Student: The target is a DUF3126 domain-containing protein: MDATTVAKLEKHLKRTFGNPHIQVKPRPKQKDSAEVEVAGEFIGVVFQDEDEDGSFMFEMAILGEDLD

The starting nanobody, numbered sequentially along its chain, is: QVQLQESGGGLVQAGGSLRLSCAASGRTLSILYAGWYRQAPGKEREFVATISLLGTTYYADSVKGRFTISRDNAKNTVYLQMNSLKPEDTAVYYCAAESIVVRASDGSRIIEDYWGQGTQVTVSS

Computed backbone of the complex, before any changes:
């Protein structure tokens, strides 16, 4: 995922969640996804949709034990 | 730990078809990418196909149009449909997965790579 797209995603997520500590980090191994961190902690992955509309999907894994 | 088990390999005549399966078990939160690699005797392991969580697929040029990768997220299973098989497709086929898991030492979420033990595919001329 190129640096311009990473920067736009990071700005969007910070605004959407109201959190300045969100970071989007490119994955050299997997060019159609990026890692999302909050204050240095990995929380999920953003996938770039290969369709022409340029959509993205954010996958966040939530442990049931974390909800207790 | 995530465990990957391949099945569906075997002996087939040139021009035939096989369907490989890879079942994932254990503590996985999300399989981000799954794929197939192969290694023929005396050769390095080579990429065959991968599929993302969104269903986006990538293929090696040597298998495009003949092989189809798919996944069933409800069953944590990845498939490789191999059609129009050639003798040069003979190899051990390995399933690989990139998964979000929980690190046992501190409970953090991490991305880890996992490999199966391989299944033999033999294509006779």
């Amino acid at each position: 995922m190129d640096a311009t797209t990473v920067a736009k995603l990071e700005k969007h997520l910070k605004r959407t969640f109201g959190n300045p500590h969100i970071q989007v980090k490119p994955r050299p191994k997997q060019k159609d996804s990026a890692e999302v961190e909050v204050a240095g902690e990995f929380i999920g992955v953003v996938f770039q949709d290969e369709d022409e509309d340029g959509s993205f999907m954010f996958e966040m894994a939530i442990l049931g034990e974390d909800l207790d | 730990q995530v465990q990957l088990q391949e099945s569906g390999g075997g002996l087939v005549q040139a021009g035939g078809s096989l369907r490989l399966s890879c079942a994932a078990s254990g503590r996985t939160l999300s399989i981000l990418y799954a794929g197939w690699y192969r290694q023929a005797p005396g050769k390095e392991r080579e990429f065959v196909a991968t599929i993302s969580l969104l269903g986006t697929t990538y293929y090696a040029d040597s298998v495009k149009g003949r092989f189809t990768i798919s996944r069933d997220n409800a069953k944590n299973t990845v498939y490789l449909q191999m059609n129009s098989l050639k003798p040069e497709d003979t190899a051990v086929y390995y399933c690989a997965a990139e998964s979000i898991v929980v690190r046992a030492s501190d409970g953090s979420r991490i991305i880890e790579d996992y490999w199966g033990q391989g299944t033999q595919v033999t294509v006779s001329s």

Tutor: Every structure and binding outcome here comes from computation, with nothing measured.

Student: The first candidate makes binder edits L32H and L54W. L32 in CDR1 rests on target V45 and F47, and L54 in CDR2 on target F47, D49 and M57. Is it likely to be stickier?

Tutor: No, likely far less sticky, so the starting design remains the incumbent. No reliable binding arrangement emerges. Polar histidine or bulky tryptophan may fit this largely hydrophobic strand surface poorly.

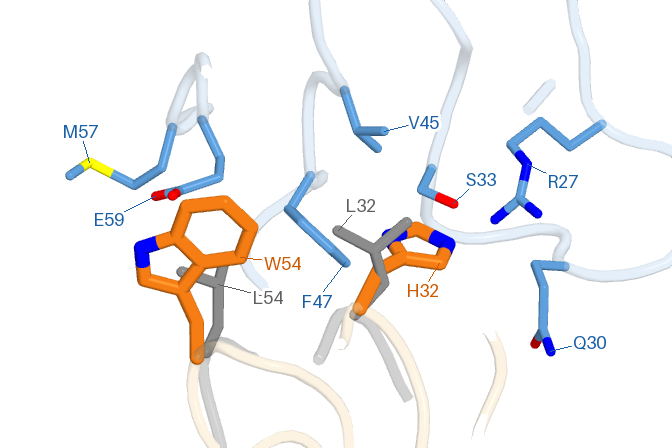
L32H and L54W overlaid on the earlier pose near target V45, F47 and M57, with old side chains gray, new ones orange and target residues blue. Each close-up shows one of several predicted models, with close polar atoms joined by dashes; the text counts only contacts that most of the models share.

Student: Assume L53F, T56V and Y58R are introduced. L53 touches target F47 and E59, T56 touches target E50, and Y58 hydrogen-bonds to target D32 and E50. Is binding predicted to drop?

Tutor: No, it's predicted to stay about level, and the incumbent stays. F53 keeps the same partners, V56 grazes target D32, and R58 makes no lasting contact. The tyrosine's hydrogen bonds therefore seem dispensable.

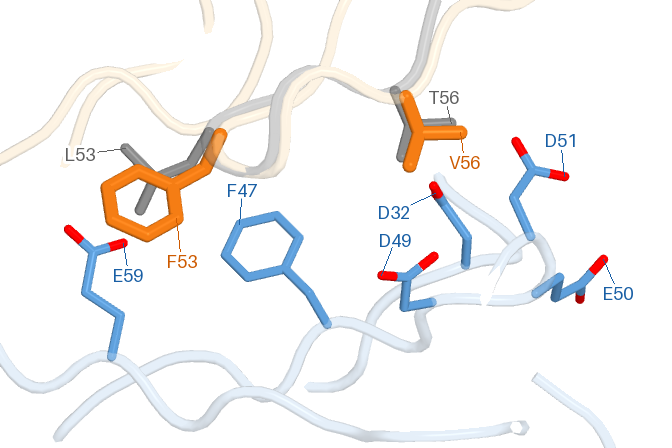
L53F and T56V beside target D32, F47, E50 and E59.

Student: Which way do L29R and S52M shift affinity? L29 lies against target A61 and L63, while S52 only brushes target D32 and F47.

Tutor: Downward; predicted affinity drops sharply. The complex is too uncertain to show contacts, but placing a charge against two hydrophobic side chains could be costly, as could crowding from methionine.

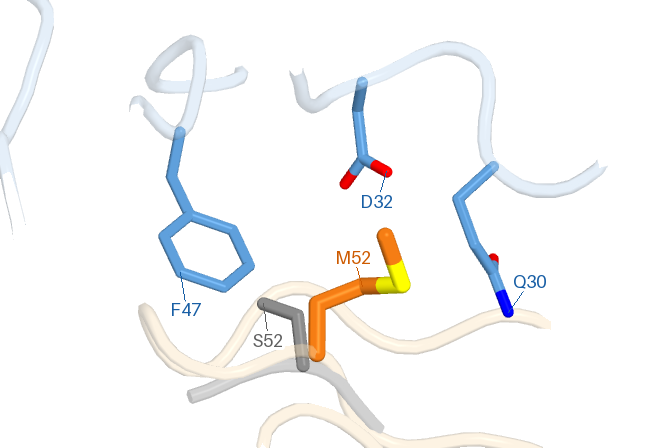
S52M overlaid on the earlier pose near target Q30, D32 and F47.

Student: Are L54S, E98D and E112A bad news? L54 covers the patch around target F47. In CDR3, E98 forms a salt bridge with target R27, and E112 has no regular partner.

Tutor: Yes, predicted binding suffers badly, with no dependable pose. Serine offers little hydrophobic surface, and the shorter aspartate may not reach the arginine.

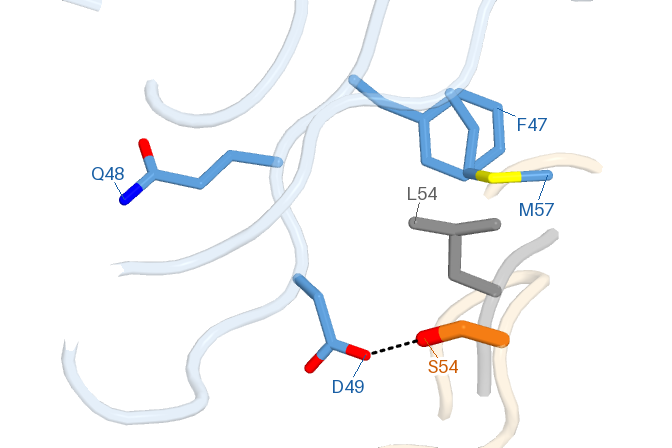
L54S beside target F47, Q48, D49 and M57.

Student: True or false: L54M with E98D, changing that same packing leucine and bridging glutamate, binds less tightly than the incumbent.

Tutor: True, it's predicted to bind less tightly, again without a clear pose. The loss is milder than the previous one, perhaps because methionine preserves hydrophobic bulk, although this candidate also retains binder E112.

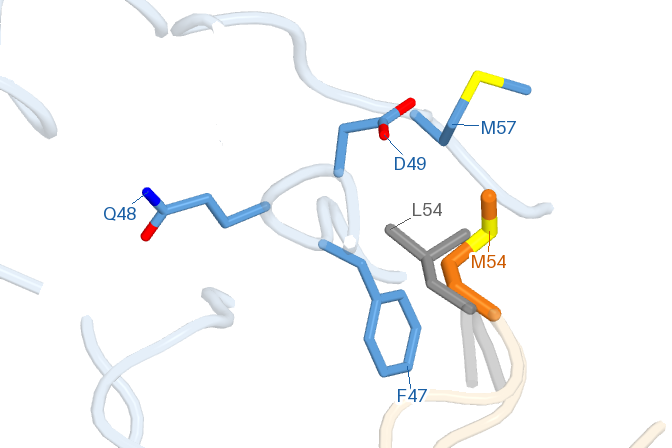
L54M beside target F47, Q48, D49 and M57.

Student: Are A34M and R109I likely to make the binder stickier? A34 has no stable target contact. R109 in CDR3 lies on target F42 and L63, hydrogen-bonds to target A61's backbone and pairs with target D66.

Tutor: Yes, likely stickier, and this becomes the incumbent. I109 nestles against target F42, A61 and L63, suggesting that hydrophobic fit there outweighs the salt bridge. M34 stays off the target but could contribute indirectly. Elsewhere, binder Y33 and L53 stop packing against target S33 and E59 respectively, and binder Y58 loses its hydrogen bond to target D32.

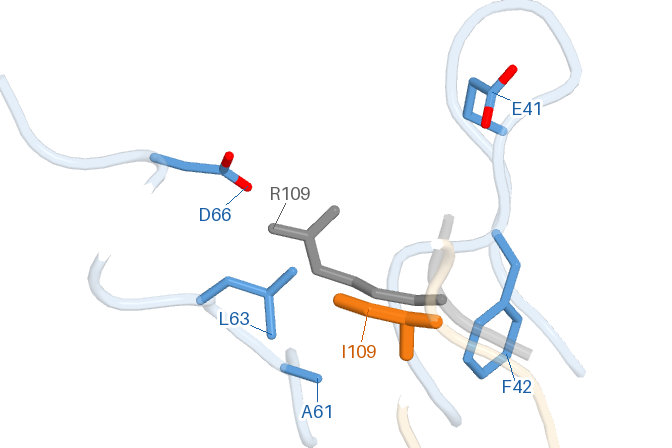
R109I beside target F42, A61, L63 and D66.

Student: Suppose Y33N, T56N and E98H go in. Binder Y33 contacts target Q30, D32 and F47 and hydrogen-bonds to target D32 and S33. T56 skims the target, and E98 pairs with target R27. Is binding predicted to drop?

Tutor: Yes, it's predicted to drop steeply, leaving no trustworthy pose. Asparagine probably cannot replace the ring's packing, and histidine lacks the charge that complements arginine.

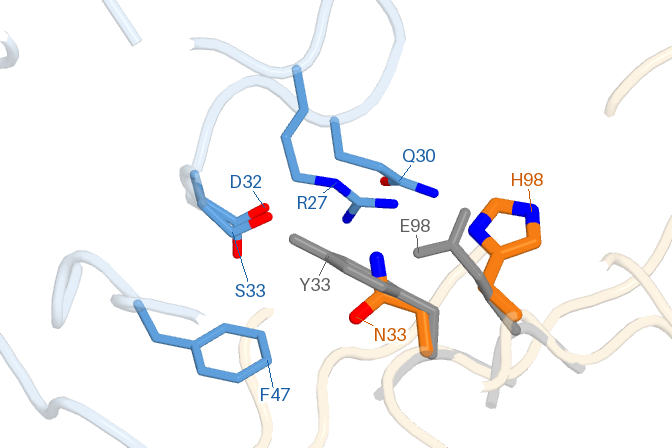
Y33N and E98H overlaid on the earlier pose near target R27, D32, S33 and F47.

Student: Predict how S52D, L54V and I111V shift affinity. S52 now joins L54 on target F47, while I111 sits against target E35 and F42.

Tutor: Downward; affinity is expected to fall a long way, and the binder's placement is uncertain. Aspartate brings a negative charge to an aromatic surface with acidic neighbors, and both valines shorten packing side chains. Any of these could hurt.

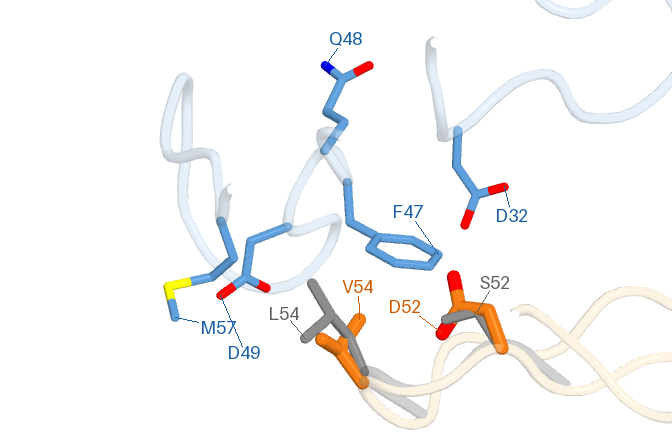
S52D and L54V overlaid on the earlier pose near target D32, F47, D49 and M57.

Student: Are T56S, S99A and I109P bad news? T56 lightly touches target D32, Q48 and E50, S99 has no steady partner, and I109 covers target F42, A61 and L63.

Tutor: No, the prediction is roughly neutral, so the incumbent stays. S56 remains peripheral and A99 unengaged. P109 loses target L63 but keeps F42 and A61, so a compact nonpolar residue apparently suffices.

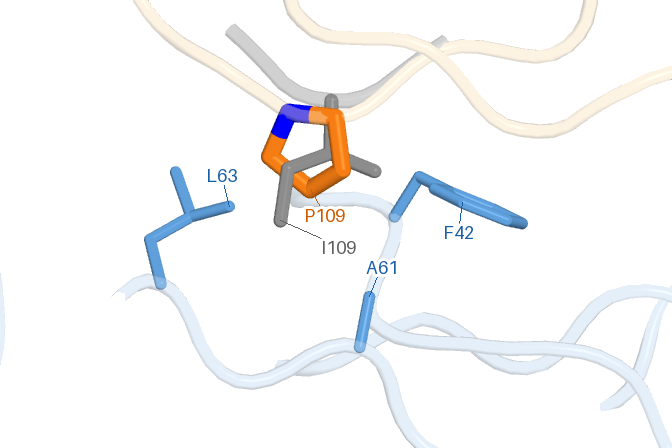
I109P beside target F42, A61 and L63.

Student: True or false: E98Y, S99V and I109R weaken binding. They replace the partner of target R27, a serine without contacts, and the isoleucine on the target's F42 patch.

Tutor: True, predicted binding is much weaker, with no convincing complex. Arginine returns charge to a hydrophobic patch, but the starting design accommodates it, so removing the acid at 98 may also matter.

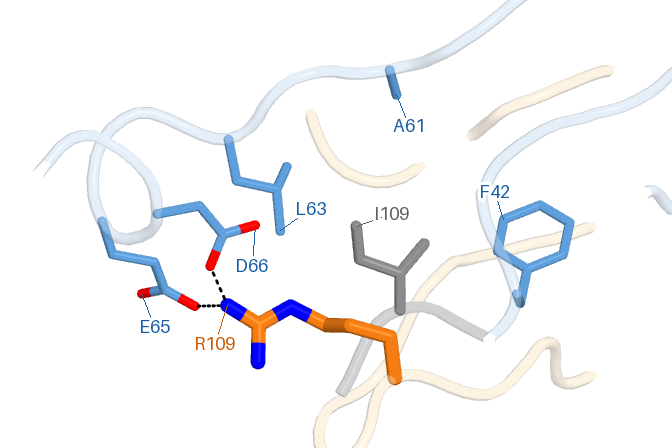
I109R beside target F42, A61, L63 and D66.

Student: Is a candidate with L54I, V102P and S108R likely to be stickier? L54 contacts target F47, D49 and M57, V102 just reaches target L63, and S108 has no consistent contact.

Tutor: Yes, likely stickier, and all three edits enter the incumbent. I54 keeps the leucine's partners, P102 settles onto target L63, and R108 brushes target E41. Binder S30 and L53 also gain packing on target E59, and binder I100 on target A61. Proline may steady CDR3 in a useful shape, though no edit is isolated.

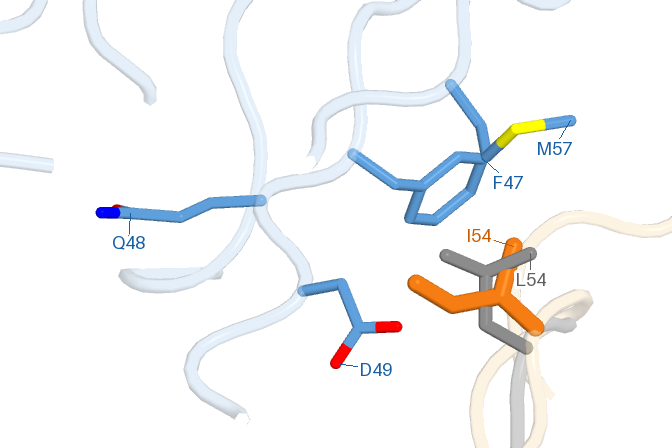
L54I beside target F47, Q48, D49 and M57.

Student: Assume Y33L, E98S and D113Y are made. Y33 hydrogen-bonds to target D32 and S33, E98 now bridges to target R27 and K29, and D113 to that same lysine. Is binding predicted to drop?

Tutor: Yes, it's predicted to drop heavily, and the pose is unresolved. These edits remove the tyrosine hydroxyl and both acids, probably leaving that target loop without its polar partners.

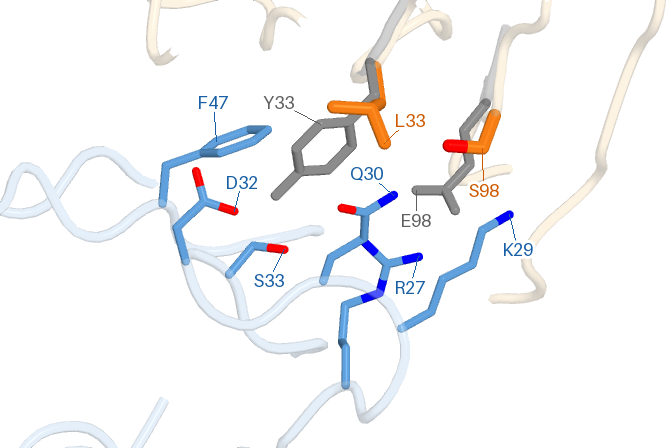
Y33L and E98S overlaid on the earlier pose near target R27, K29, D32 and S33.

Student: Which direction does affinity take with L32I, Y33D and Y58R? L32 rests on target V45 and F47, Y33 spans target D32 and F47, and Y58 now lacks a stable contact.

Tutor: Downward, by a large predicted margin, with no settled pose. The new aspartate may repel target D32, and isoleucine's branching may fit poorly. Y58R is less suspect, since it also appears in a neutral candidate.

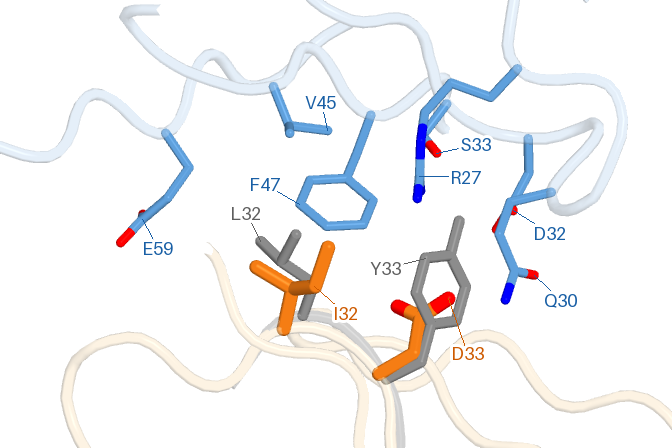
L32I and Y33D overlaid on the earlier pose near target D32, S33, V45 and F47.

Student: Do L29R, Y33F and G107I spell trouble? L29 touches target A61 and L63, Y33 hydrogen-bonds to target D32 and S33, and G107 grazes target L63.

Tutor: Yes, computed binding suffers greatly, and no contacts can be trusted. Phenylalanine keeps the ring without the hydroxyl, which may matter. But L29R also appears in an earlier large loss, so the hydroxyl's own worth remains uncertain.

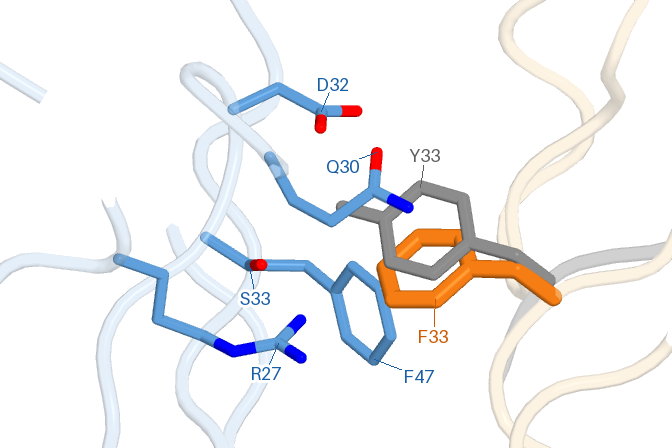
Y33F overlaid on the earlier pose near target Q30, D32, S33 and F47.

Student: True or false: L32F, G107R and I109W loosen binding. L32 meets target V45 and F47, G107 skims target L63, and I109 now fits against target F42, I43, A61 and L63.

Tutor: True, modelled binding is far looser, without a credible pose. Large aromatics may overfill sites that suit aliphatic side chains, and replacing glycine could distort CDR3.

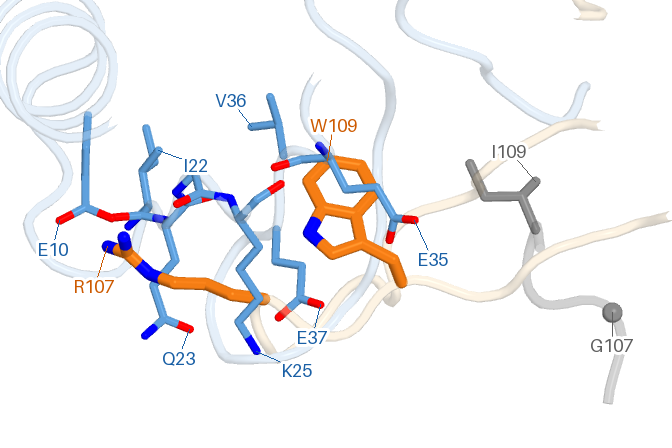
G107R and I109W overlaid on the earlier pose, with target residues including I22, V24, E35 and V36.

Student: Are L29F, Y33N and I109L likely to add stickiness? L29 and I109 share target A61 and L63, while Y33 engages the target loop around D32.

Tutor: No, the candidate is predicted to be much less sticky, and its docking is unclear. Positions 29 and 109 stay hydrophobic, making the lost tyrosine a plausible cause, though their changed shapes could also hurt.

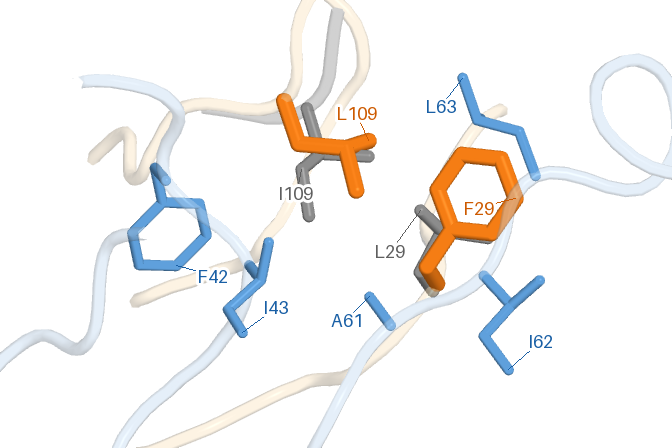
L29F and I109L beside target F42, I43, A61 and L63.

Student: Assume Y58K in CDR2 and R103S and A104P in CDR3 are introduced. None of the old residues holds a steady target contact. Is binding predicted to drop?

Tutor: No, it's predicted to rise, making this the incumbent. The new residues make no lasting contacts either, although binder R108 now packs against target E41. Proline might stiffen the loop, but the contacts don't really explain the gain.

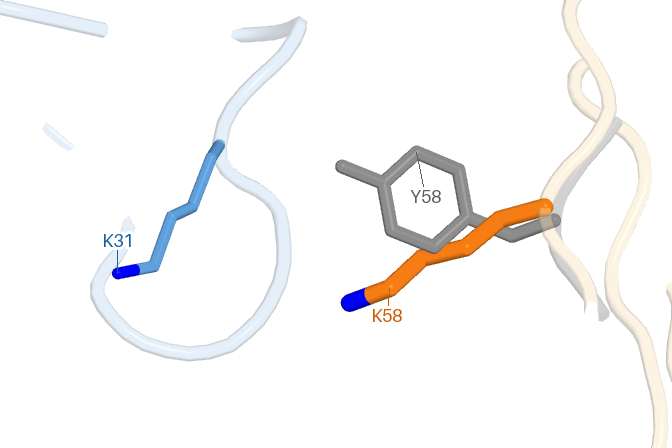
Y58K with target K31.

Student: Which design is best overall?

Tutor: The one carrying A34M, L54I, Y58K, V102P, R103S, A104P, S108R and R109I. It has a confidently modelled interface and is predicted to bind far better than the start. Its sequence is: QVQLQESGGGLVQAGGSLRLSCAASGRTLSILYMGWYRQAPGKEREFVATISLIGTTKYADSVKGRFTISRDNAKNTVYLQMNSLKPEDTAVYYCAAESIVPSPSDGRIIIEDYWGQGTQVTVSS

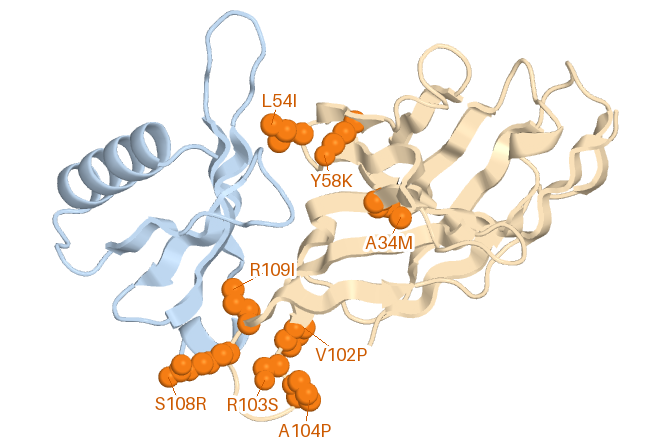
The whole final complex, with the target pale blue, the binder pale orange and side chains that differ from the start as orange spheres.

Student: What does this target want from a binder?

Tutor: The predictions favor moderately sized nonpolar side chains over two patches. Binder L32, L53 and I54 surround target F47, with a small serine alongside at 52. Binder L29, I100, P102, I109 and I111 cover the region of target F42, A61 and L63. There is some latitude, since phenylalanine at 53 and proline at 109 appear in neutral candidates.

They also favor polar partners for the target's charged loop: binder Y33 for target D32 and S33, and binder acids E98 and D113 for target R27 and K29. Binder S30 adds a hydrogen bond to target E59 on a strand, while binder positions 56 and 58 seem tolerant.

They argue against replacing binder Y33 or E98, even conservatively, as every candidate that does so fares worse. They also disfavor charges on the hydrophobic patches, shrinking position 54, and large aromatics at 32, 54 or 109. Because the edits come in groups, each of these preferences remains an inference.